Client: The target is CyaY, an iron-sulfur cluster assembly protein from Moritella.

Target sequence: MTDSEFHQQVDELLISFEEIIDDSDVELDYENSNSILTLYCRDGSQIILNKQTPLHQIWVATKTNGHHFELIHDVWVDNRTQQVLSAVLTDAVKNQGGENVSF

Starting minibinder: SMKEEFAKVINLLKKLREEFKDDPEVVETLEEVIRKLREFVASDDKEERKSLKNEIVNLLFGLMMVVPEKYDEVFKAVFSVLLTN

Predicted structure:
């Protein structure tokens, strides 16, 4: 995967997360600035998603962990825990504010 | 208090720095994290705090890639304090 393909794929993924939030009734604000997507959770805490182009990784910081996601067979997987990005994000939003939204 | 919570995680980072005293890149990165955490606590500027938070988060991710997994509880404690403030 080239850096350009990584950029496009991750940008599309982050937009899809924003669209999911926009289509939901959950109390979850977000900001995308300088390729960092920040979620403002209901408990006042944050989740920060940052793309790391040289490594072809998505870095996700939650209140409880830091995850390094890599693309494996079209699925973003944490290289330590084997957790899937969509599930980690869904669980973190629920943990940090009690909102149910499936990414 | 916020100052007490940040002081606790700074002390954990200092202990980690002593553990890795023979690794100058890890030491330098830990010192940068500590410096930026102190700047974060001292700052009244919302945009400066946001920028510092993003910088600290990236430094922590870099450390997690090179520091053994058994030390992850230190980085999780820093994330917890940082992302709630």
């Amino acid at each position: 995967m080239t850096d350009s393909e990584f950029h496009q794929q991750v940008d599309e993924l982050l937009i899809s997360f924003e669209e999911i939030i926009d289509d939901s009734d959950v109390e979850l604000d977000y900001e995308n600035s300088n390729s960092i997507l920040t979620l403002y959770c209901r408990d006042g805490s944050q989740i920060i998603l940052n793309k790391q182009t040289p490594l072809h990784q998505i870095w996700v910081a939650t209140k409880t962990n830091g995850h390094h996601f890599e693309l494996i067979h079209d699925v973003w997987v944490d290289n330590r825990t084997q957790q899937v990005l969509s599930a980690v994000l869904t669980d973190a939003v629920k943990n940090q504010g009690g909102e149910n939204v499936s990414f | 208090s916020m100052k007490e919570e940040f002081a606790k995680v700074i002390n954990l980072l200092k202990k980690l720095r002593e553990e890795f005293k023979d690794d100058p890149e890890v030491v330098e990165t830990l010192e940068e994290v500590i410096r930026k955490l102190r700047e974060f606590v001292a700052s009244d500027d919302k945009e400066e705090r946001k920028s510092l938070k993003n910088e600290i988060v990236n430094l922590l991710f870099g450390l997690m890639m090179v520091v053994p997994e058994k030390y992850d509880e230190v980085f999780k404690a820093v994330f917890s304090v940082l992302l709630t403030n």

Consultant: All structures and binding effects here are computed, and none is measured.

Client: What happens with binder substitutions K53D, F61Q, M65I and E69K? On the target, Lys53 touches Gln46 and Ile48, Phe61 lies against Trp59 through Ala61 and Gly66 through His68, Met65 meets Leu55 and His68, and Glu69 meets Arg80.

Consultant: Predicted binding is much weaker, with no reliable pose. Losing hydrophobic contact and putting lysine near target Arg80 could both contribute.

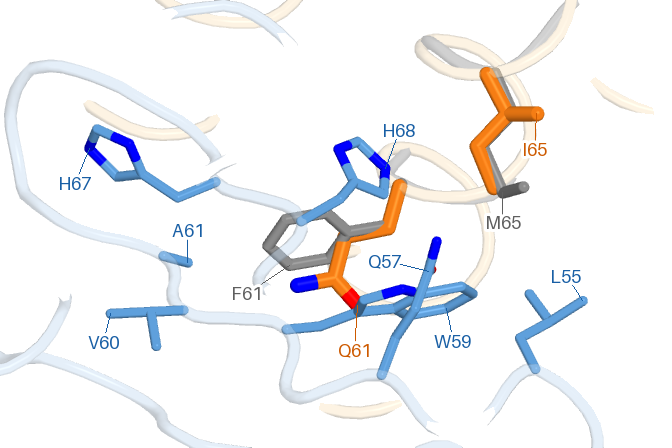
F61Q and M65I overlaid on the earlier pose near target Leu55, Trp59 and His68, with old side chains gray, new ones orange and target residues blue. In every panel, a dashed line is a polar contact in that particular model; a bond that most other predictions lack is treated as absent in the text.

Client: And N54A, N58Q, E69L and F79K? Asn54 touches target Ile36, Asn58 hydrogen-bonds to target Asn50, Glu69 meets target Arg80, and Phe79 covers target Ala61, Asn65 and Gly66.

Consultant: The modelled interaction gets far weaker, and the binder's placement is uncertain. A charge replacing Phe79's ring may be costly, though it isn't isolated.

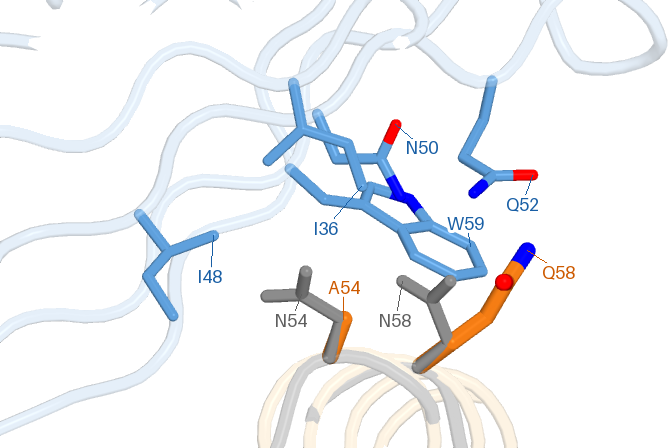
N58Q and N54A on the earlier pose, near target Ile36 and Asn50.

Client: What about G62A, M65F, E69G and S80N? Gly62 and Ser80 graze target Trp59 and Lys63 respectively, Met65 contacts target Leu55 and His68, and Glu69 touches target Arg80.

Consultant: Predicted binding is reduced. Phe65 adds target Trp59 and Asn80 hydrogen-bonds to target Lys63's backbone, but Gly69 scarcely reaches target Arg80 and binder Thr84 loses target Lys63. Glycine may also loosen the binder's fourth helix.

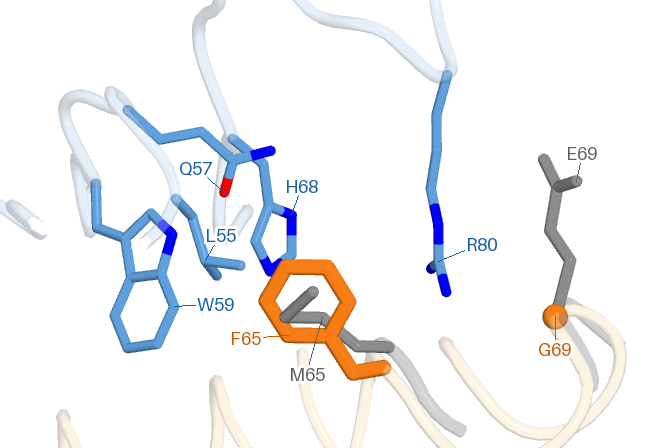
M65F and E69G near target Leu55, Trp59 and Arg80.

Client: How about K50R, F61L, G62Q and T84S? Lys50 forms a salt bridge with target Glu31, Phe61 spans the patch around target Trp59 and His68, Gly62 skims that tryptophan, and Thr84 touches target Lys63.

Consultant: This variant is predicted to bind more tightly and becomes the running best, with all four substitutions. Arg50 keeps the bridge, Leu61 retains target Trp59, Gly66 and His68, and Ser84 makes only faint contact. Binder Gln62 and Met65 now rest on target Trp59, and binder Val57 reaches target Ala61. A smaller residue at binder position 61 may let its neighbours settle closer.

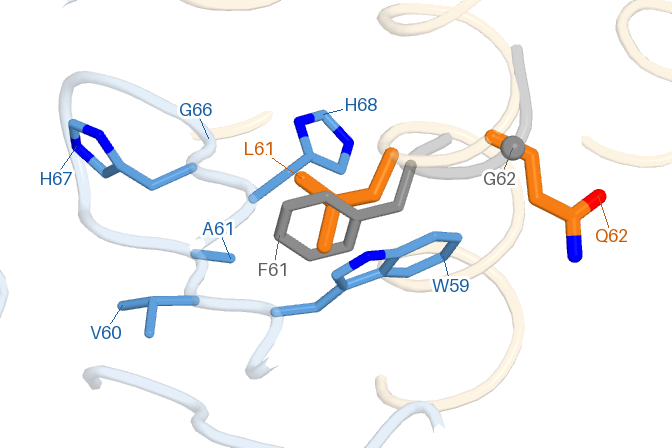
F61L and G62Q near target Trp59, Gly66 and His68.

Client: What do N58V, K76L, S80Q and L83N do? On the target, Asn58 hydrogen-bonds to Asn50, Lys76 touches Thr64 and Asn65, Ser80 bonds backbone to backbone with Lys63, and Leu83 does likewise with Gln46 while contacting Ile48, Ala61 and Thr62.

Consultant: Predicted binding drops sharply, leaving no dependable pose. Polar Asn83 may be a poor match for target Ile48, among other possible causes.

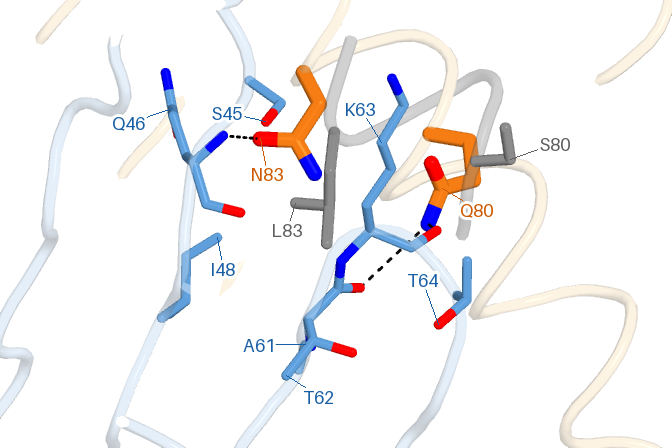
L83N and S80Q near target Gln46, Ile48 and Lys63.

Client: And R50N, L61I, K76S and F79L? The old residues meet, respectively, target Glu31; Trp59, Gly66 and His68; Thr64 and Asn65; and Ala61, Asn65 and Gly66.

Consultant: The modelled interaction gets weaker. Asn50 loses the salt bridge, Ile61 loses target His68, and Leu79 keeps only target Asn65. Gains, including Ser76's hydrogen bond to target Thr64 and binder Glu69's bridge to target Arg80, apparently fail to compensate.

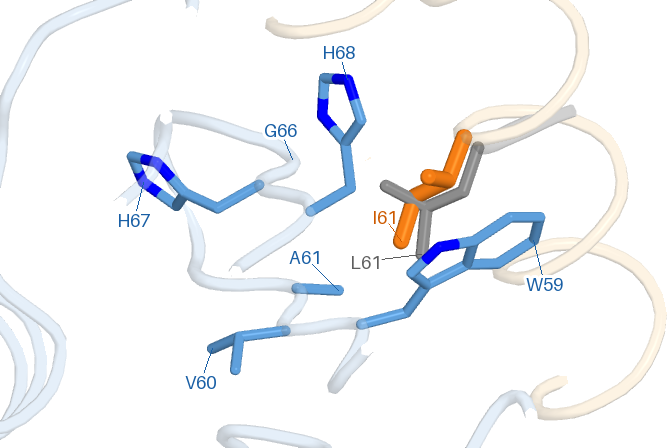
L61I near target Trp59, Gly66 and His68.

Client: What about L61H, F79Y, S80T and L83N? Leu61 sits on target Trp59, Phe79 and Leu83 share target Ala61, and Ser80 bonds to target Lys63's backbone.

Consultant: It is predicted to bind far more weakly, and no clear pose emerges. Making several hydrophobic contact residues more polar is a plausible cause.

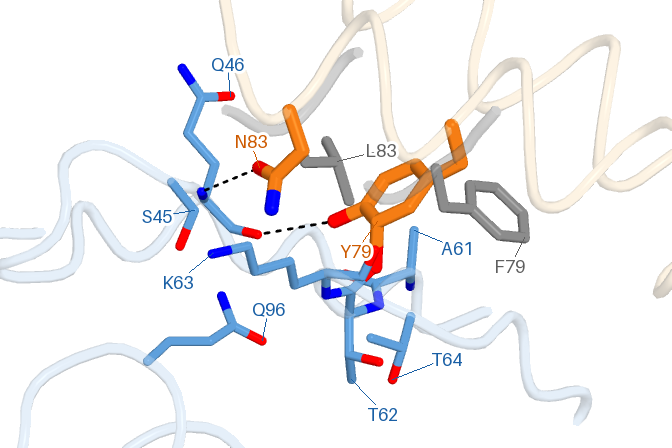
L83N and F79Y near target Gln46, Ala61 and Thr62.

Client: How do K53L, L61V, M64E and M65A fare? Lys53 hydrogen-bonds to target Gln46, Leu61 and Met64 touch target Gly66, and Met65 spans target Leu55, Trp59 and His68.

Consultant: Predicted binding is greatly reduced. Glu64 bonds to target Gly66 and Arg80, but Leu53 loses target Gln46, Val61 loses target Gly66, and Ala65 keeps only target His68. The shorter side chains probably leave gaps.

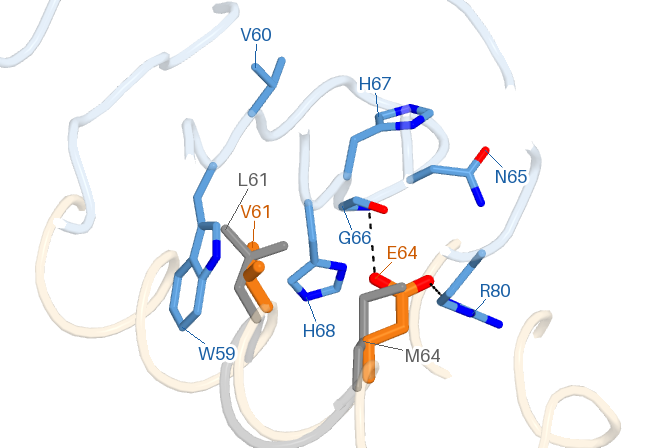
L61V and M64E near target Trp59, Gly66 and Arg80.

Client: What of K53Y alone? Lys53 hydrogen-bonds to target Gln46 and lies along target Ile48.

Consultant: The modelled interaction gets much weaker, without a trustworthy pose. A rigid ring probably cannot mimic lysine's flexible stem and hydrogen-bonding tip.

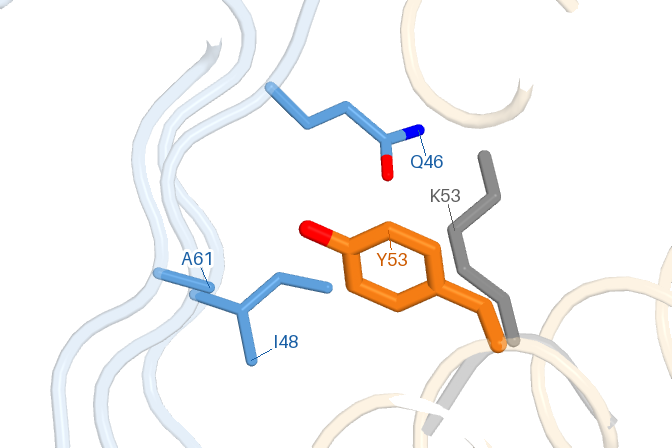
K53Y on the earlier pose, near target Gln46 and Ile48.

Client: And L61K? Leu61 rests against target Trp59, Gly66 and His68.

Consultant: Predicted binding is far weaker, with no settled placement. Burying a charge against that tryptophan is likely expensive.

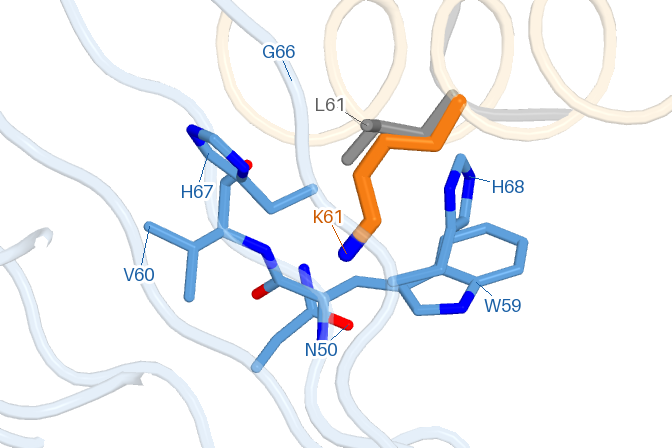
L61K on the earlier pose, near target Trp59 and His68.

Client: What about L61F, restoring the starting residue where leucine touches that same patch?

Consultant: This is predicted to bind much more weakly. Phe61 adds target Val60, Ala61 and His67, while binder Val57 loses target Ala61. More contact need not mean a better fit: in this background, the ring may prop the helix away.

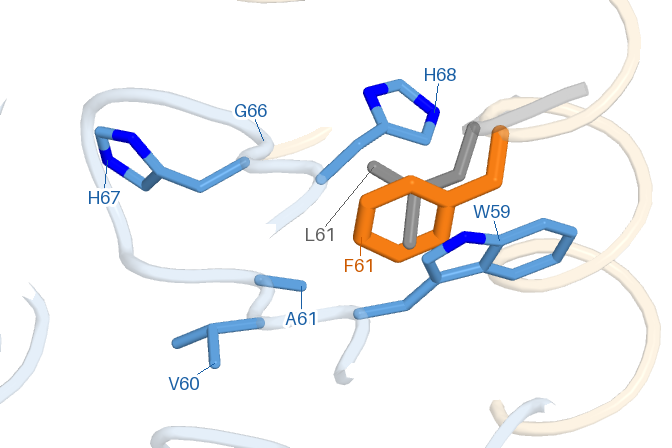
L61F near target Trp59, Ala61 and His68.

Client: And L83K? Leu83 nestles against target Ile48, Ala61 and Thr62, with a backbone bond to target Gln46.

Consultant: Predicted binding falls steeply. The pose changes, and Lys83 touches target Tyr40 instead. That suggests leucine anchors this end through hydrophobic packing.

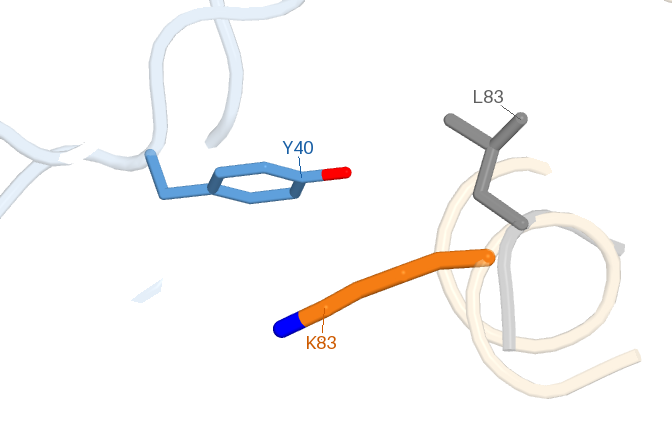
L83K near target Tyr40, with the old binder overlaid on the new pose.

Client: What does E69P do? In the running best, Glu69 has no stable contact with the target.

Consultant: The modelled interaction gets stronger, so Pro69 joins the running best. It leans on target Arg80, and binder Met64 regains a backbone hydrogen bond to that arginine. Proline's rigidity may steady the beginning of the fourth helix.

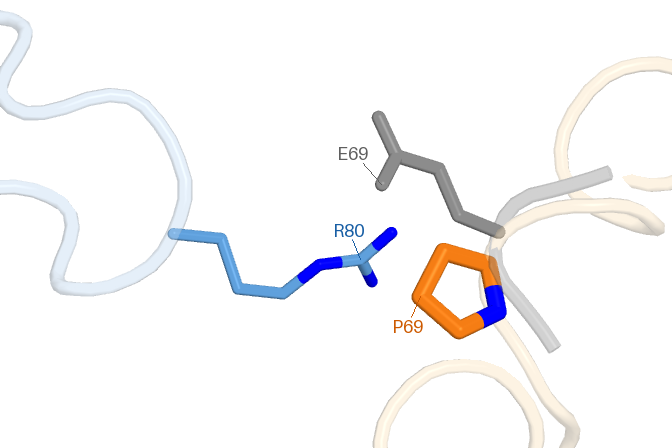
E69P near target Arg80.

Client: And D72S? Asp72 forms a salt bridge with target Arg80.

Consultant: Predicted binding is essentially unchanged, and Asp72 stays. Ser72 makes no lasting contact, so the bridge seems to contribute little, perhaps because water competes for the charges.

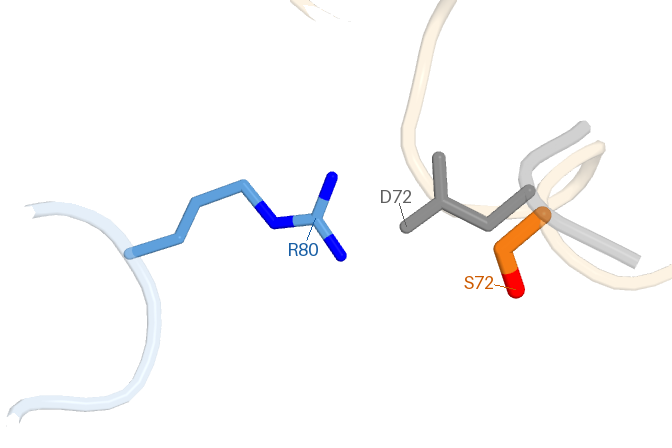
D72S near target Arg80.

Client: How about M65Q? Met65 lies across target Leu55, Trp59 and His68.

Consultant: Predicted binding is much weaker. Gln65 finds no stable partner, and binder Leu61, Met64 and Lys76 also lose contacts. Glutamine has a similar length, but its amide probably suits this hydrophobic patch poorly.

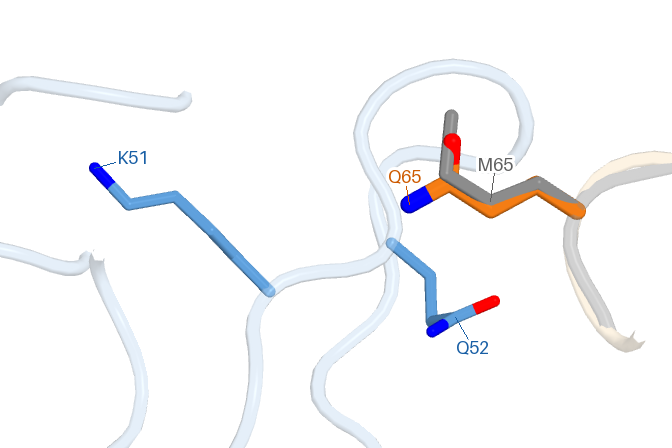
M65Q near target Lys51 and Gln52, with the old binder overlaid on the new pose.

Client: What about K53T, L61W, K76P and L83S? Lys53 and Leu83 engage target Gln46 and Ile48, Leu61 meets target Trp59, Gly66 and His68, and Lys76 touches target Thr64 and Asn65.

Consultant: The modelled interaction gets far weaker. Thr53 loses contact, Trp61 shifts toward target Asn50 and away from His68, Pro76 keeps only target Thr64, and Ser83 loses target Ile48. Extra bulk, lost packing and a proline within a helix may all contribute.

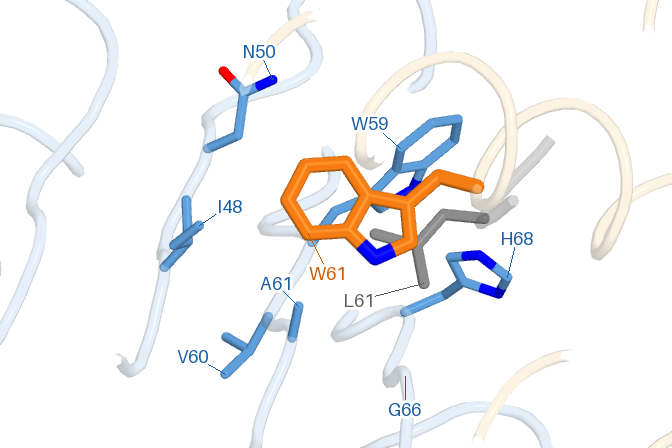
L61W near target Asn50, Trp59 and His68.

Client: And R50S, K53N, K76Q and S80W? The old residues contact, respectively, target Glu31; Gln46 and Ile48; Thr64 and Asn65; and Lys63's backbone.

Consultant: It is predicted to bind much more weakly, with no credible pose. Losing the positive side chains or crowding target Lys63 with tryptophan could be responsible.

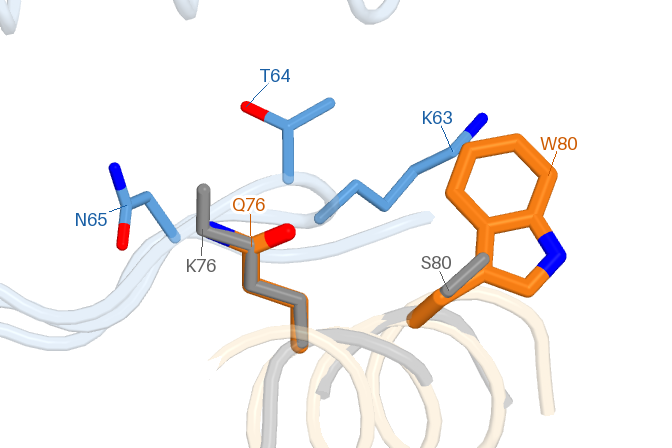
K76Q and S80W on the earlier pose, near target Lys63, Thr64 and Asn65.

Client: What about K3E, R50K, N58P and Q62G? Lys3 has no regular partner, Arg50 pairs with target Glu31, Asn58 now hydrogen-bonds to target Gln52, and Gln62 rests on target Trp59.

Consultant: Predicted binding is about the same, so the running best stands. Glu3 stays out of contact, Lys50 keeps the bridge, and Pro58 touches target Trp59 as Gly62 largely releases it. These positions may be tolerant, or the effects may cancel.

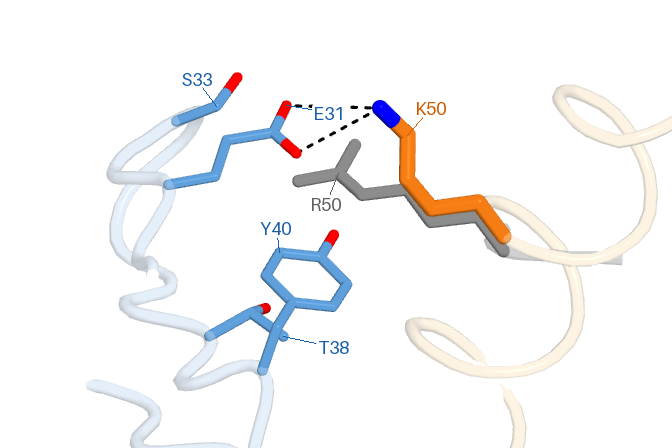
R50K near target Glu31.

Client: Which design is best overall?

Consultant: The one carrying K50R, F61L, G62Q, E69P and T84S, which is predicted to bind far more tightly than the starting binder.

Final sequence: SMKEEFAKVINLLKKLREEFKDDPEVVETLEEVIRKLREFVASDDKEERRSLKNEIVNLLLQLMMVVPPKYDEVFKAVFSVLLSN

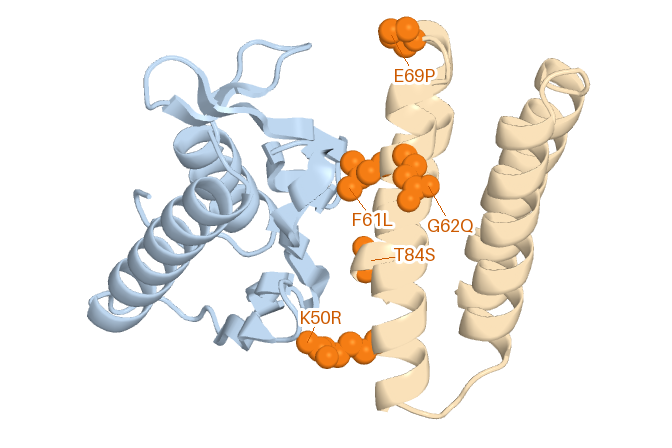
The final complex, with the target pale blue, the binder pale orange and side chains differing from the start as orange spheres.

Client: What does this target want from a binder?

Consultant: The predictions favor moderately sized hydrophobic side chains on the binder's third and fourth helices: Leu61 and Met65 against target Trp59 and His68, and Leu83 against target Ile48 and Ala61. They also favor binder Lys53 beside target Gln46 and Pro69 beside target Arg80, while binder Asp72 appears dispensable. Binder Phe79 and a positive residue at position 50, facing target Glu31, look worth keeping, though neither is changed alone.

They disfavor charge at binder positions 61 and 83, a polar amide at 65, and aromatic rings at 53 and 61, even where a ring touches more of the target.